User: Here is the target, a putative snRNP Sm-like protein: MDQARPLDALNRGRDKRVIIDLKNSKQFIGTLKAFDIHINTVLEDAEERVDGEAKRKLGTVFIRGDTIVSISLEK

And here is the starting design, an 84-residue minibinder: DKYRKMSMIEPEGLSVREQVEKGITFLELLSMPQVSDAKSEAQAARIREQSQRAIDRLRLALKMGKSFELFQDEEGLPIVEIVQ

Computed backbone of the complex, before any changes:
Amino acid sequence: MDQARPLDALNRGRDKRVIIDLKNSKQFIGTLKAFDIHINTVLEDAEERVDGEAKRKLGTVFIRGDTIVSISLEK
Amino acid sequence: DKYRKMSMIEPEGLSVREQVEKGITFLELLSMPQVSDAKSEAQAARIREQSQRAIDRLRLALKMGKSFELFQDEEGLPIVEIVQ
């Protein structure tokens, strides 16, 4: 049984700025520091965006994998 | 105090148990060697020890039925505060 699926895209994004879109339409931008096989993620220097605009800066944040729609590199 | 609050992004209305379980996951991810950036064996041991103490406090919060807040100290190590 393969519990650890290849996470090549996430590994390529480690220590880079990523954009995380959530099911509730919120968006978080931050440095991808950690993740697990359930796509639970930890961002550093994170900020929340609403309607494409940065609304507040958060420090280190944990985002539950079950709330995530997509993760992409900021560039 | 120079401690910075850490945030968990999760749905509203979660039980204390659900919050604690993911808090532990958060702290475990932060303590991974490639994340903690430890520069010596002594520092790595400190990180593991403080991370375990923080996890123990999360389990205490669960046992008490209380919520918690998460912080990082100046070295980036986790601190758990049980909210009354």
């Amino acid at each position: 049984m393969d519990q650890a699926r290849p996470l090549d895209a996430l590994n390529r994004g480690r220590d880079k700025r990523v954009i995380i879109d959530l099911k509730n339409s919120k968006q978080f931008i931050g440095t991808l520091k950690a993740f697990d096989i359930h796509i639970n993620t930890v961002l550093e220097d994170a900020e929340e965006r609403v309607d494409g605009e940065a609304k507040r800066k958060l420090g280190t944040v944990f985002i539950r994998g079950d709330t995530i729609v997509s993760i992409s590199l900021e560039k | 105090d120079k401690y910075r609050k850490m945030s968990m992004i999760e749905p509203e209305g979660l039980s204390v148990r659900e919050q604690v379980e993911k808090g532990i996951t958060f702290l475990e991810l932060l303590s991974m060697p490639q994340v903690s950036d430890a520069k010596s064996e002594a520092q790595a041991a400190r990180i593991r020890e403080q991370s375990q103490r923080a996890i123990d406090r999360l389990r205490l919060a669960l046992k008490m039925g209380k919520s918690f807040e998460l912080f990082q100290d100046e070295e980036g190590l986790p601190i758990v505060e049980i909210v009354q």

Where do they meet?

Reply: The binder's first strand, Ser7 to Ile9, forms backbone hydrogen bonds with target Thr60, Phe62 and Arg64. Its first helix lays Lys22, Thr25, Phe26 and Leu29 across a surface that includes target Val42 and Phe62. All structures and binding changes here are computed predictions, not lab measurements.

User: Is F26W+Q34E an upgrade over the starting design?

Reply: No, it's a large predicted downgrade. Binder Phe26 rests against target Val42, Thr60, Val61 and Phe62, while binder Gln34 only grazes target Arg14. The variant has no reliable placement, so its contacts are unknown. Tryptophan may be too bulky, but the edits aren't separated.

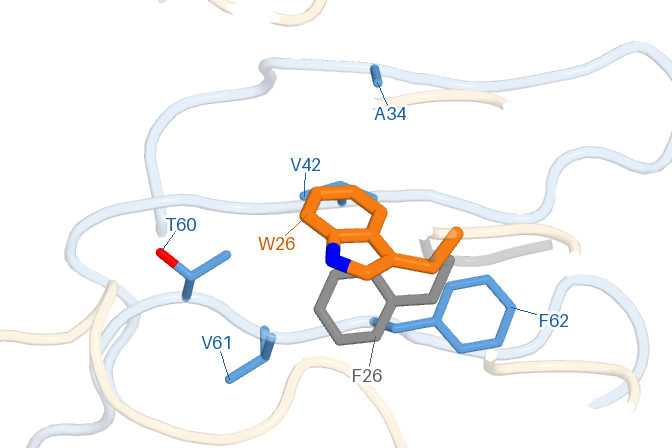
F26W overlaid on the earlier pose near target Val42, Thr60 and Phe62, with the old side chain gray, the new one orange and target residues blue. Each close-up shows one of several predicted models, with close polar atoms joined by dashes; the text goes by what most predictions agree on, which may be fewer bonds.

User: What's the binding outcome of S7A+L30P?

Reply: A large predicted reduction. Binder Ser7 pairs with the target strand through its backbone, and binder Leu30 lightly brushes target Val42 and Thr60. No dependable complex emerges for the variant. Proline may disrupt the first helix, though alanine could also contribute.

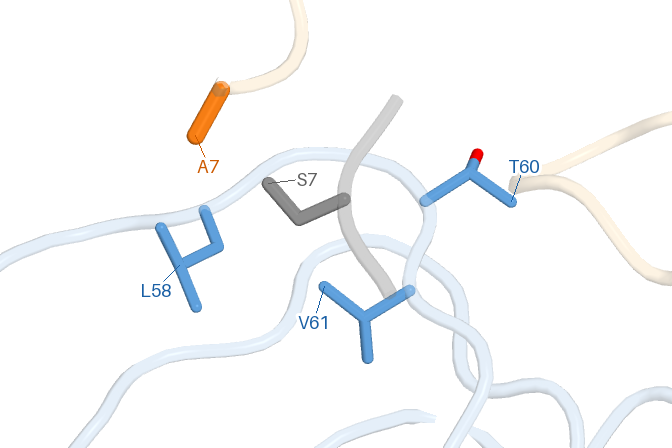
S7A overlaid on the earlier pose, beside target Leu58, Thr60 and Val61.

User: Does K22T+F26W cost us anything in binding?

Reply: Yes, much of the predicted binding is lost. Binder Thr22 keeps lysine's contacts with target Phe62 and Arg64 and adds a hydrogen bond to the arginine. Binder Trp26, however, retains only target Phe62 among its former partners, suggesting that the larger ring fits poorly.

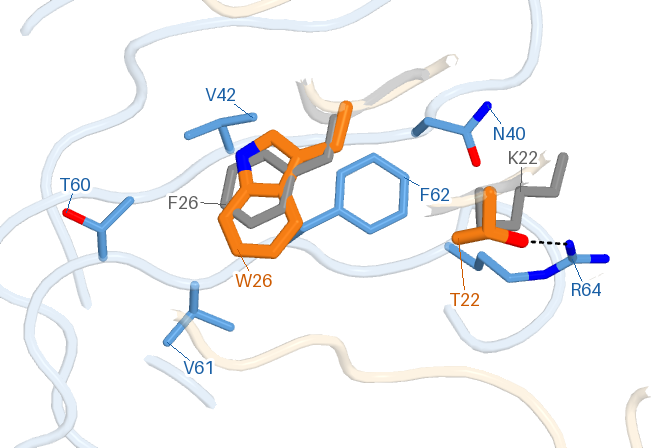
K22T+F26W with target Val42, Thr60, Phe62 and Arg64.

User: What's the verdict on P33A?

Reply: Favourable: predicted binding improves greatly, making this the current lead. Binder Pro33 has no stable target contact, whereas Ala33 sits against target Lys33. Binder Leu29 also reaches target Asn40, although binder Ser7 and Val35 lose their packing against target Val61 and Ala34, respectively. Proline lacks the backbone hydrogen a helix needs, so alanine probably steadies this segment.

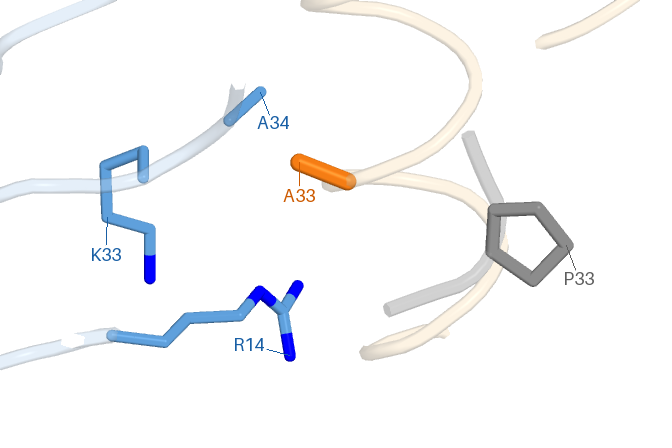
P33A near target Arg14, Lys33 and Ala34, with the old binder overlaid on the new pose.

User: Claim: the T25W+Q72T variant binds better than the current lead. Agree or disagree?

Reply: Disagree; it's predicted to bind far worse. Binder Thr25 touches target Phe62, but Trp25 instead meets target His38 and Asn40 and hydrogen-bonds to Asp36. On the binder's second strand, the shorter Thr72 loses glutamine's hydrogen bond to target Thr60. The new contacts apparently don't make up for the old ones.

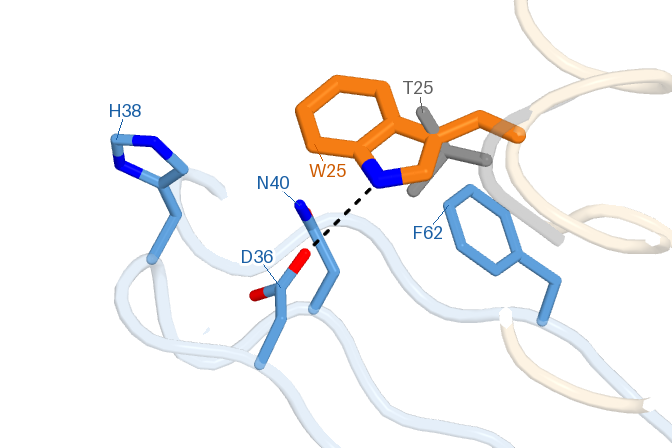
T25W with target Asp36, His38, Asn40 and Phe62.

User: Is V16L harmful or helpful to the complex?

Reply: Neither; it's modelled as roughly neutral and isn't kept. Binder position 16 lies in the first helix, where neither valine nor leucine steadily engages the target.

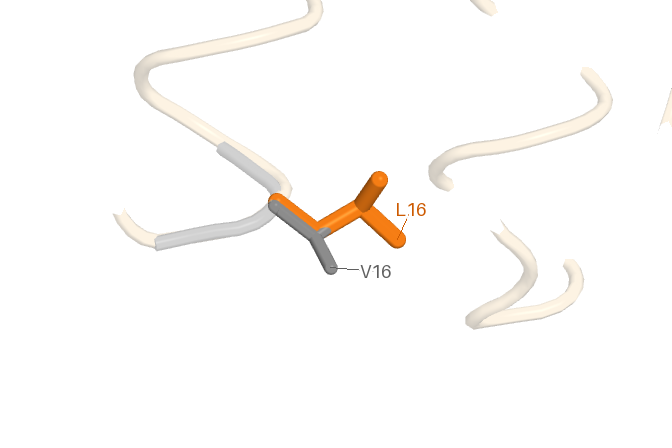
V16L, with no target residue close enough to draw.

User: Is M6H+I9M an upgrade over the current lead?

Reply: No, a steep downgrade is predicted. Binder Met6 leans on target Thr60 from a loop, and binder Ile9 nestles against target Phe28 and Ile63. The variant can't be placed with confidence. Branched isoleucine suits a strand, so losing it may loosen the pairing, but either edit could be responsible.

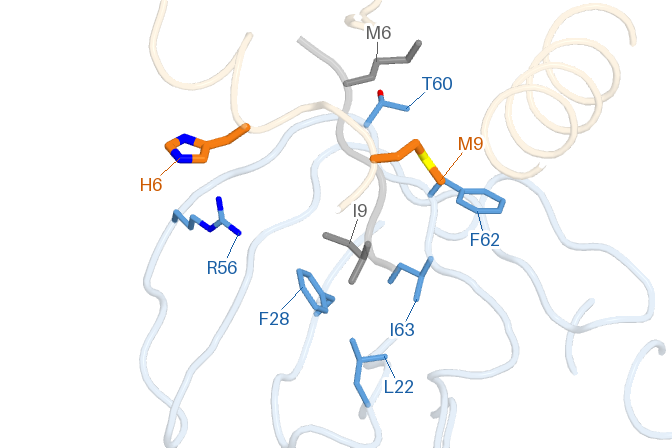
M6H+I9M overlaid on the earlier pose, near target Phe28, Thr60 and Ile63.

User: What's the binding outcome of K63E?

Reply: No meaningful shift is predicted, so the current lead stays. This charge reversal is in the binder's second helix, with no lasting target contact before or after.

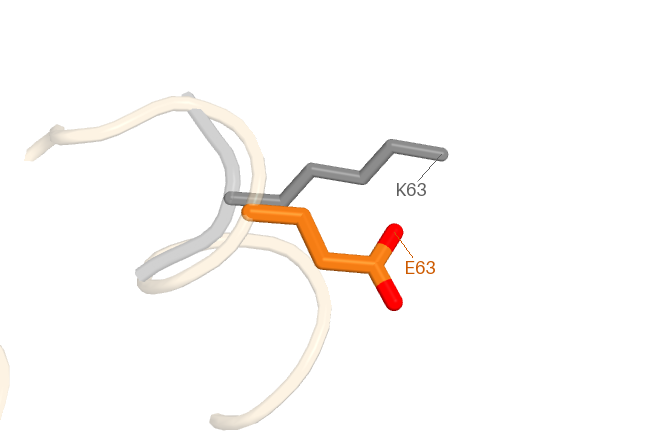
K63E, with no target residue within drawing range.

User: Does K5V+L29I cost us anything?

Reply: Yes, predicted binding drops. Binder loop position 5 skims target Leu58 either way, and as valine also Thr60. Binder Ile29 keeps leucine's contacts with target Phe35, Asp36, Asn40 and Val42 and adds others, including Phe62. Meanwhile, binder Ile9 loses its backbone hydrogen bond to target Arg64, which may outweigh the extra packing.

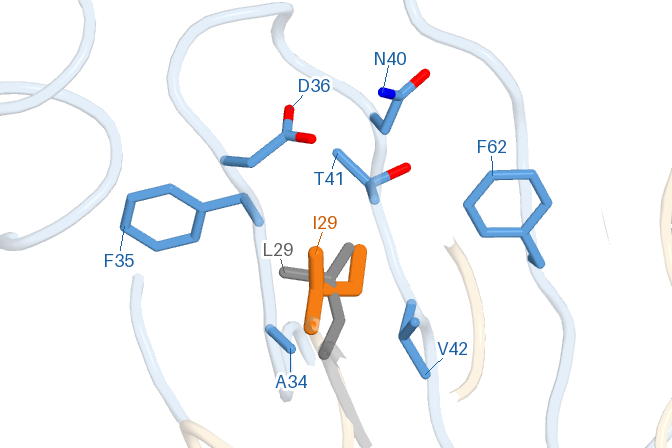
L29I among target Phe35, Asp36, Asn40, Val42 and Phe62.

User: What's the verdict on V16L+K22D?

Reply: Favourable: computed binding improves, and both edits carry into the current lead. Binder Lys22 puts a positive charge beside target Arg64; Asp22 forms a salt bridge there while still touching target Phe62. Binder Leu16 remains off the interface and is neutral alone, so the charge change probably explains the gain.

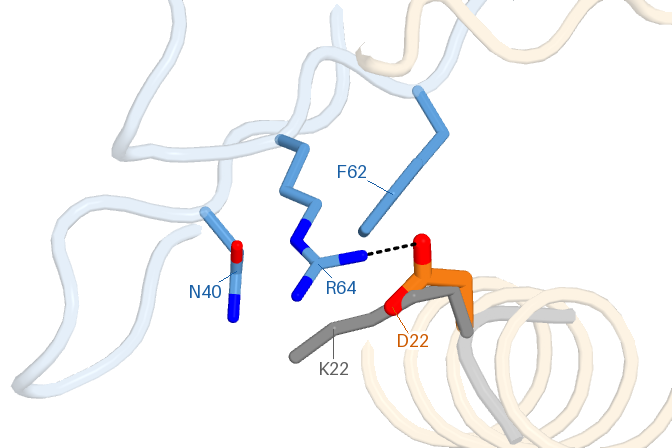
K22D with target Asn40, Phe62 and Arg64.

User: Claim: M6Q+E10A makes a better binder than the current lead. Agree or disagree?

Reply: Disagree; expected binding is much weaker. Binder Gln6 hardly reaches target Thr60, where methionine sits snugly, while binder loop residue Ala10 lies more firmly against target Arg64 than glutamate does. Binder Phe26 also loses target Val61. Looser packing along the target strand is a plausible cause, though neither edit is isolated.

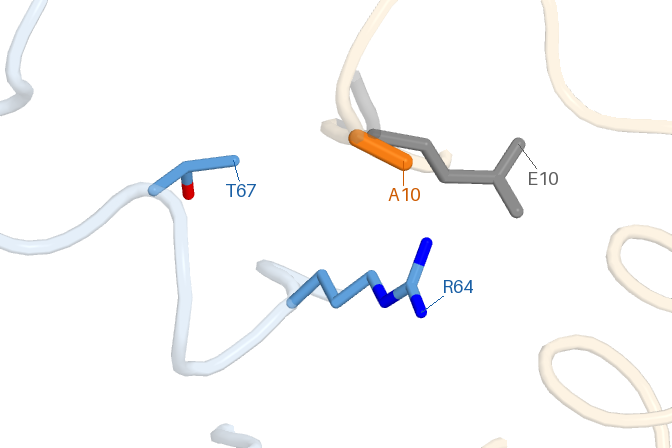
E10A with target Arg64 and Thr67.

User: Is Q72E harmful or helpful?

Reply: Neither, by prediction, and the current lead keeps glutamine. Binder Glu72 has similar reach and still hydrogen-bonds to target Thr60, which may be all this position needs.

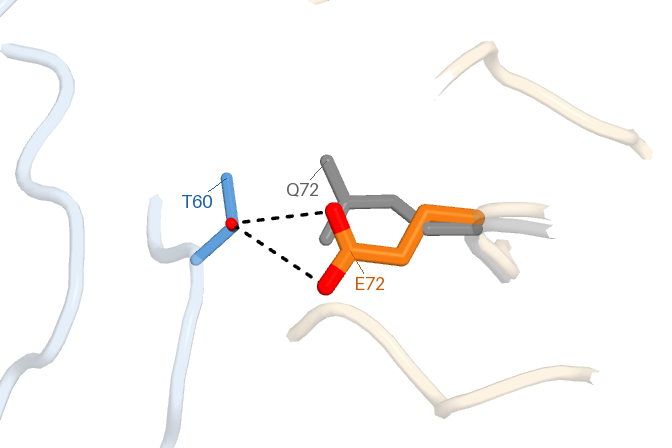
Q72E beside target Thr60.

User: Is F26W alone an upgrade?

Reply: No, it's a major predicted downgrade. Binder Trp26 touches the same target residues as phenylalanine, but its helix neighbours change partners: Thr25 loses target Phe62, Leu29 trades target Ala34 for Asp36, and Ala33 loses target Lys33. The bigger ring seems to unsettle the helix, and could account for both earlier variants containing it.

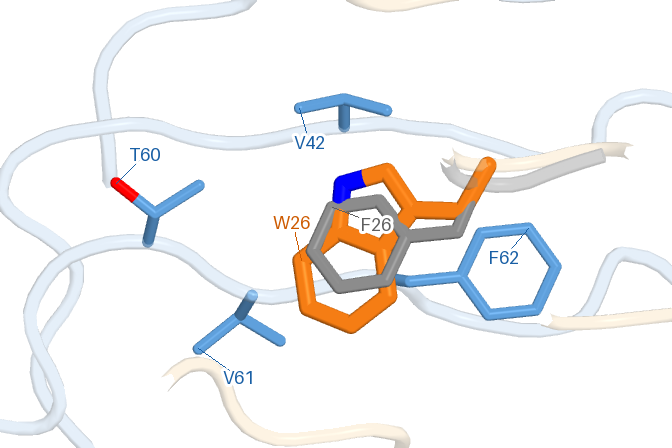
F26W against target Val42, Thr60, Val61 and Phe62.

User: What's the binding outcome of D37E+S67N?

Reply: No real shift in modelled binding, so neither edit is kept. In the binder's first helix, Glu37 preserves aspartate's salt bridge to target Lys33 and its proximity to the like-charged target Asp15. Binder loop position 67 stays clear of the interface.

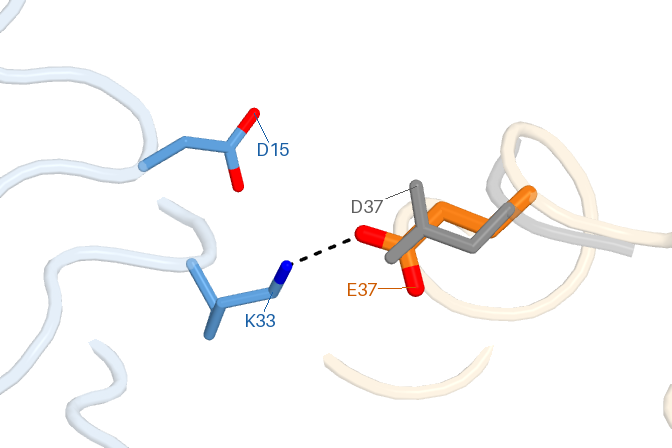
D37E with target Asp15 and Lys33.

User: Does L14G+D22S cost us anything?

Reply: No cost; predicted binding holds, and the current lead stands. Glycine removes the contact between binder loop residue Leu14 and target Arg64, while binder Ser22 replaces the salt bridge to that arginine with a hydrogen bond. This suggests that being rid of lysine's repulsion matters more than having a negative charge.

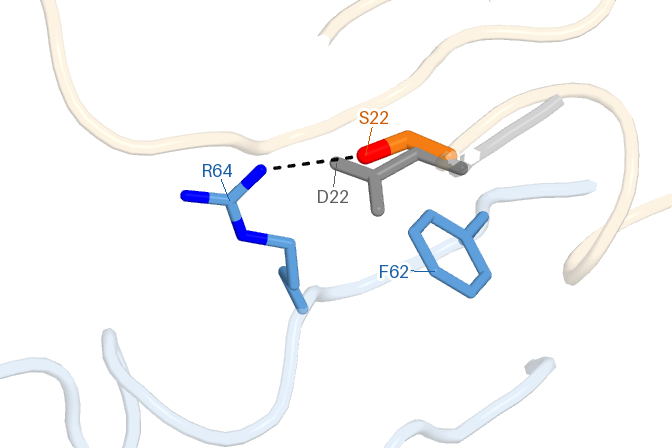
D22S with target Phe62 and Arg64.

User: What's the verdict on L29I alone?

Reply: Neutral. Predicted binding is essentially unchanged, and leucine stays. Both binder side chains cover target Ala34, Phe35, Asn40 and Val42. That casts suspicion on K5V in the earlier pair, although the current lead has changed since then.

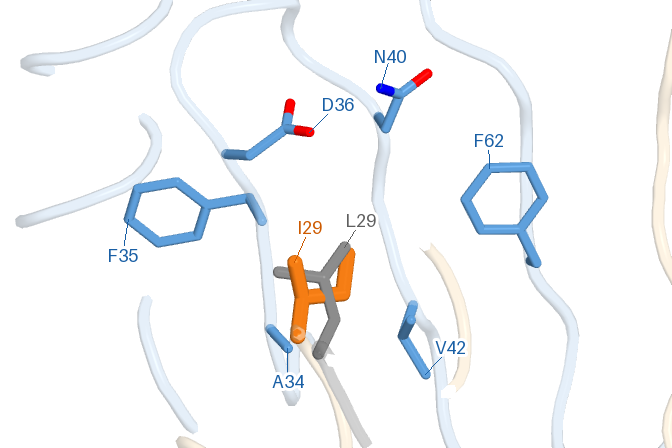
L29I near target Ala34, Phe35, Asn40 and Val42.

User: Claim: the M6N+I9R variant beats the current lead. Agree or disagree?

Reply: Disagree; it's expected to bind far worse. Binder Met6 contacts target Thr60 and binder Ile9 contacts target Phe28 and Ile63, but the variant's placement is too uncertain to read. Arginine would bring charge into a hydrophobic patch, and losing methionine may hurt too.

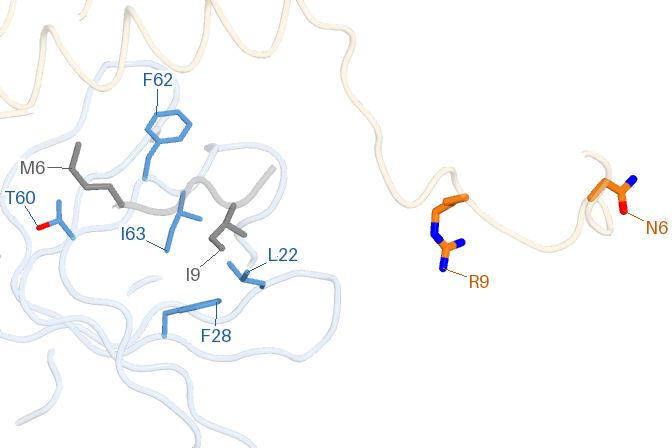
M6N+I9R overlaid on the earlier pose, near target Phe28, Thr60 and Ile63.

User: Is P11D harmful or helpful to the complex?

Reply: Neither; the prediction is about level, so proline stays. Binder loop residue Pro11 lies against target Arg64 and Thr67. Aspartate forms a salt bridge with that arginine but approaches the negative target Asp66, and the effects may cancel.

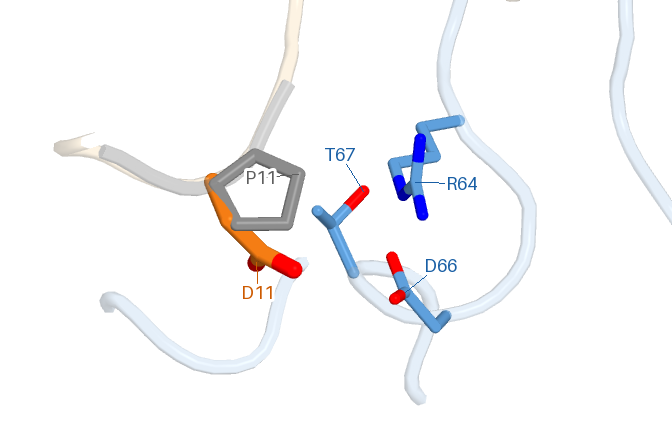
P11D with target Arg64, Asp66 and Thr67.

User: Which design ranks best overall?

Reply: The one carrying V16L+K22D+P33A, predicted to bind far better than the start: DKYRKMSMIEPEGLSLREQVEDGITFLELLSMAQVSDAKSEAQAARIREQSQRAIDRLRLALKMGKSFELFQDEEGLPIVEIVQ

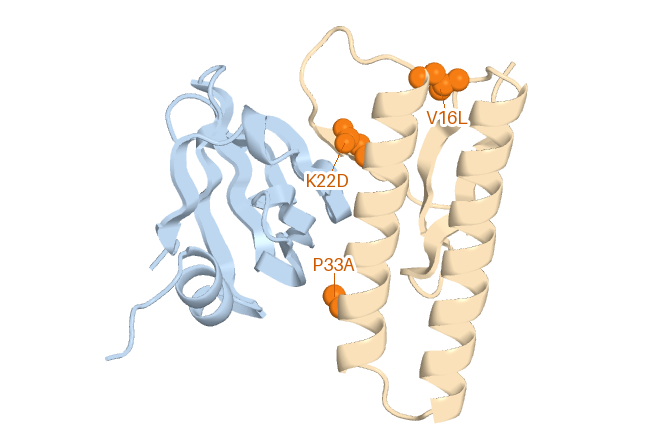
The whole final complex, with the target pale blue, the binder pale orange and side chains that differ from the start as orange spheres.

User: What does this target want from a binder?

Reply: The predictions favour a binder strand at positions 7 to 9 paired with the backbone of target Thr60 to Arg64, with hydrophobic Met6 against target Thr60 and Ile9 against target Phe28 and Ile63. Every variant replacing Met6 or Ile9 fares much worse, though always with a second edit present.

On the binder's first helix, they favour phenylalanine at 26, leucine or isoleucine at 29, and helix-friendly alanine at 33. Position 22 faces target Arg64 and suits aspartate, with serine apparently tolerated. Binder position 37 accepts either acidic residue opposite target Lys33, and position 72 accepts glutamine or glutamate as a hydrogen-bond partner for target Thr60.

They argue against tryptophan at binder position 26, lysine at 22 and proline in this stretch of helix, and less certainly against a bulky ring in place of Thr25. Extra contacts alone don't ensure better predicted binding; preserving the strand pairing and the close fit around target Phe62 appears to matter more.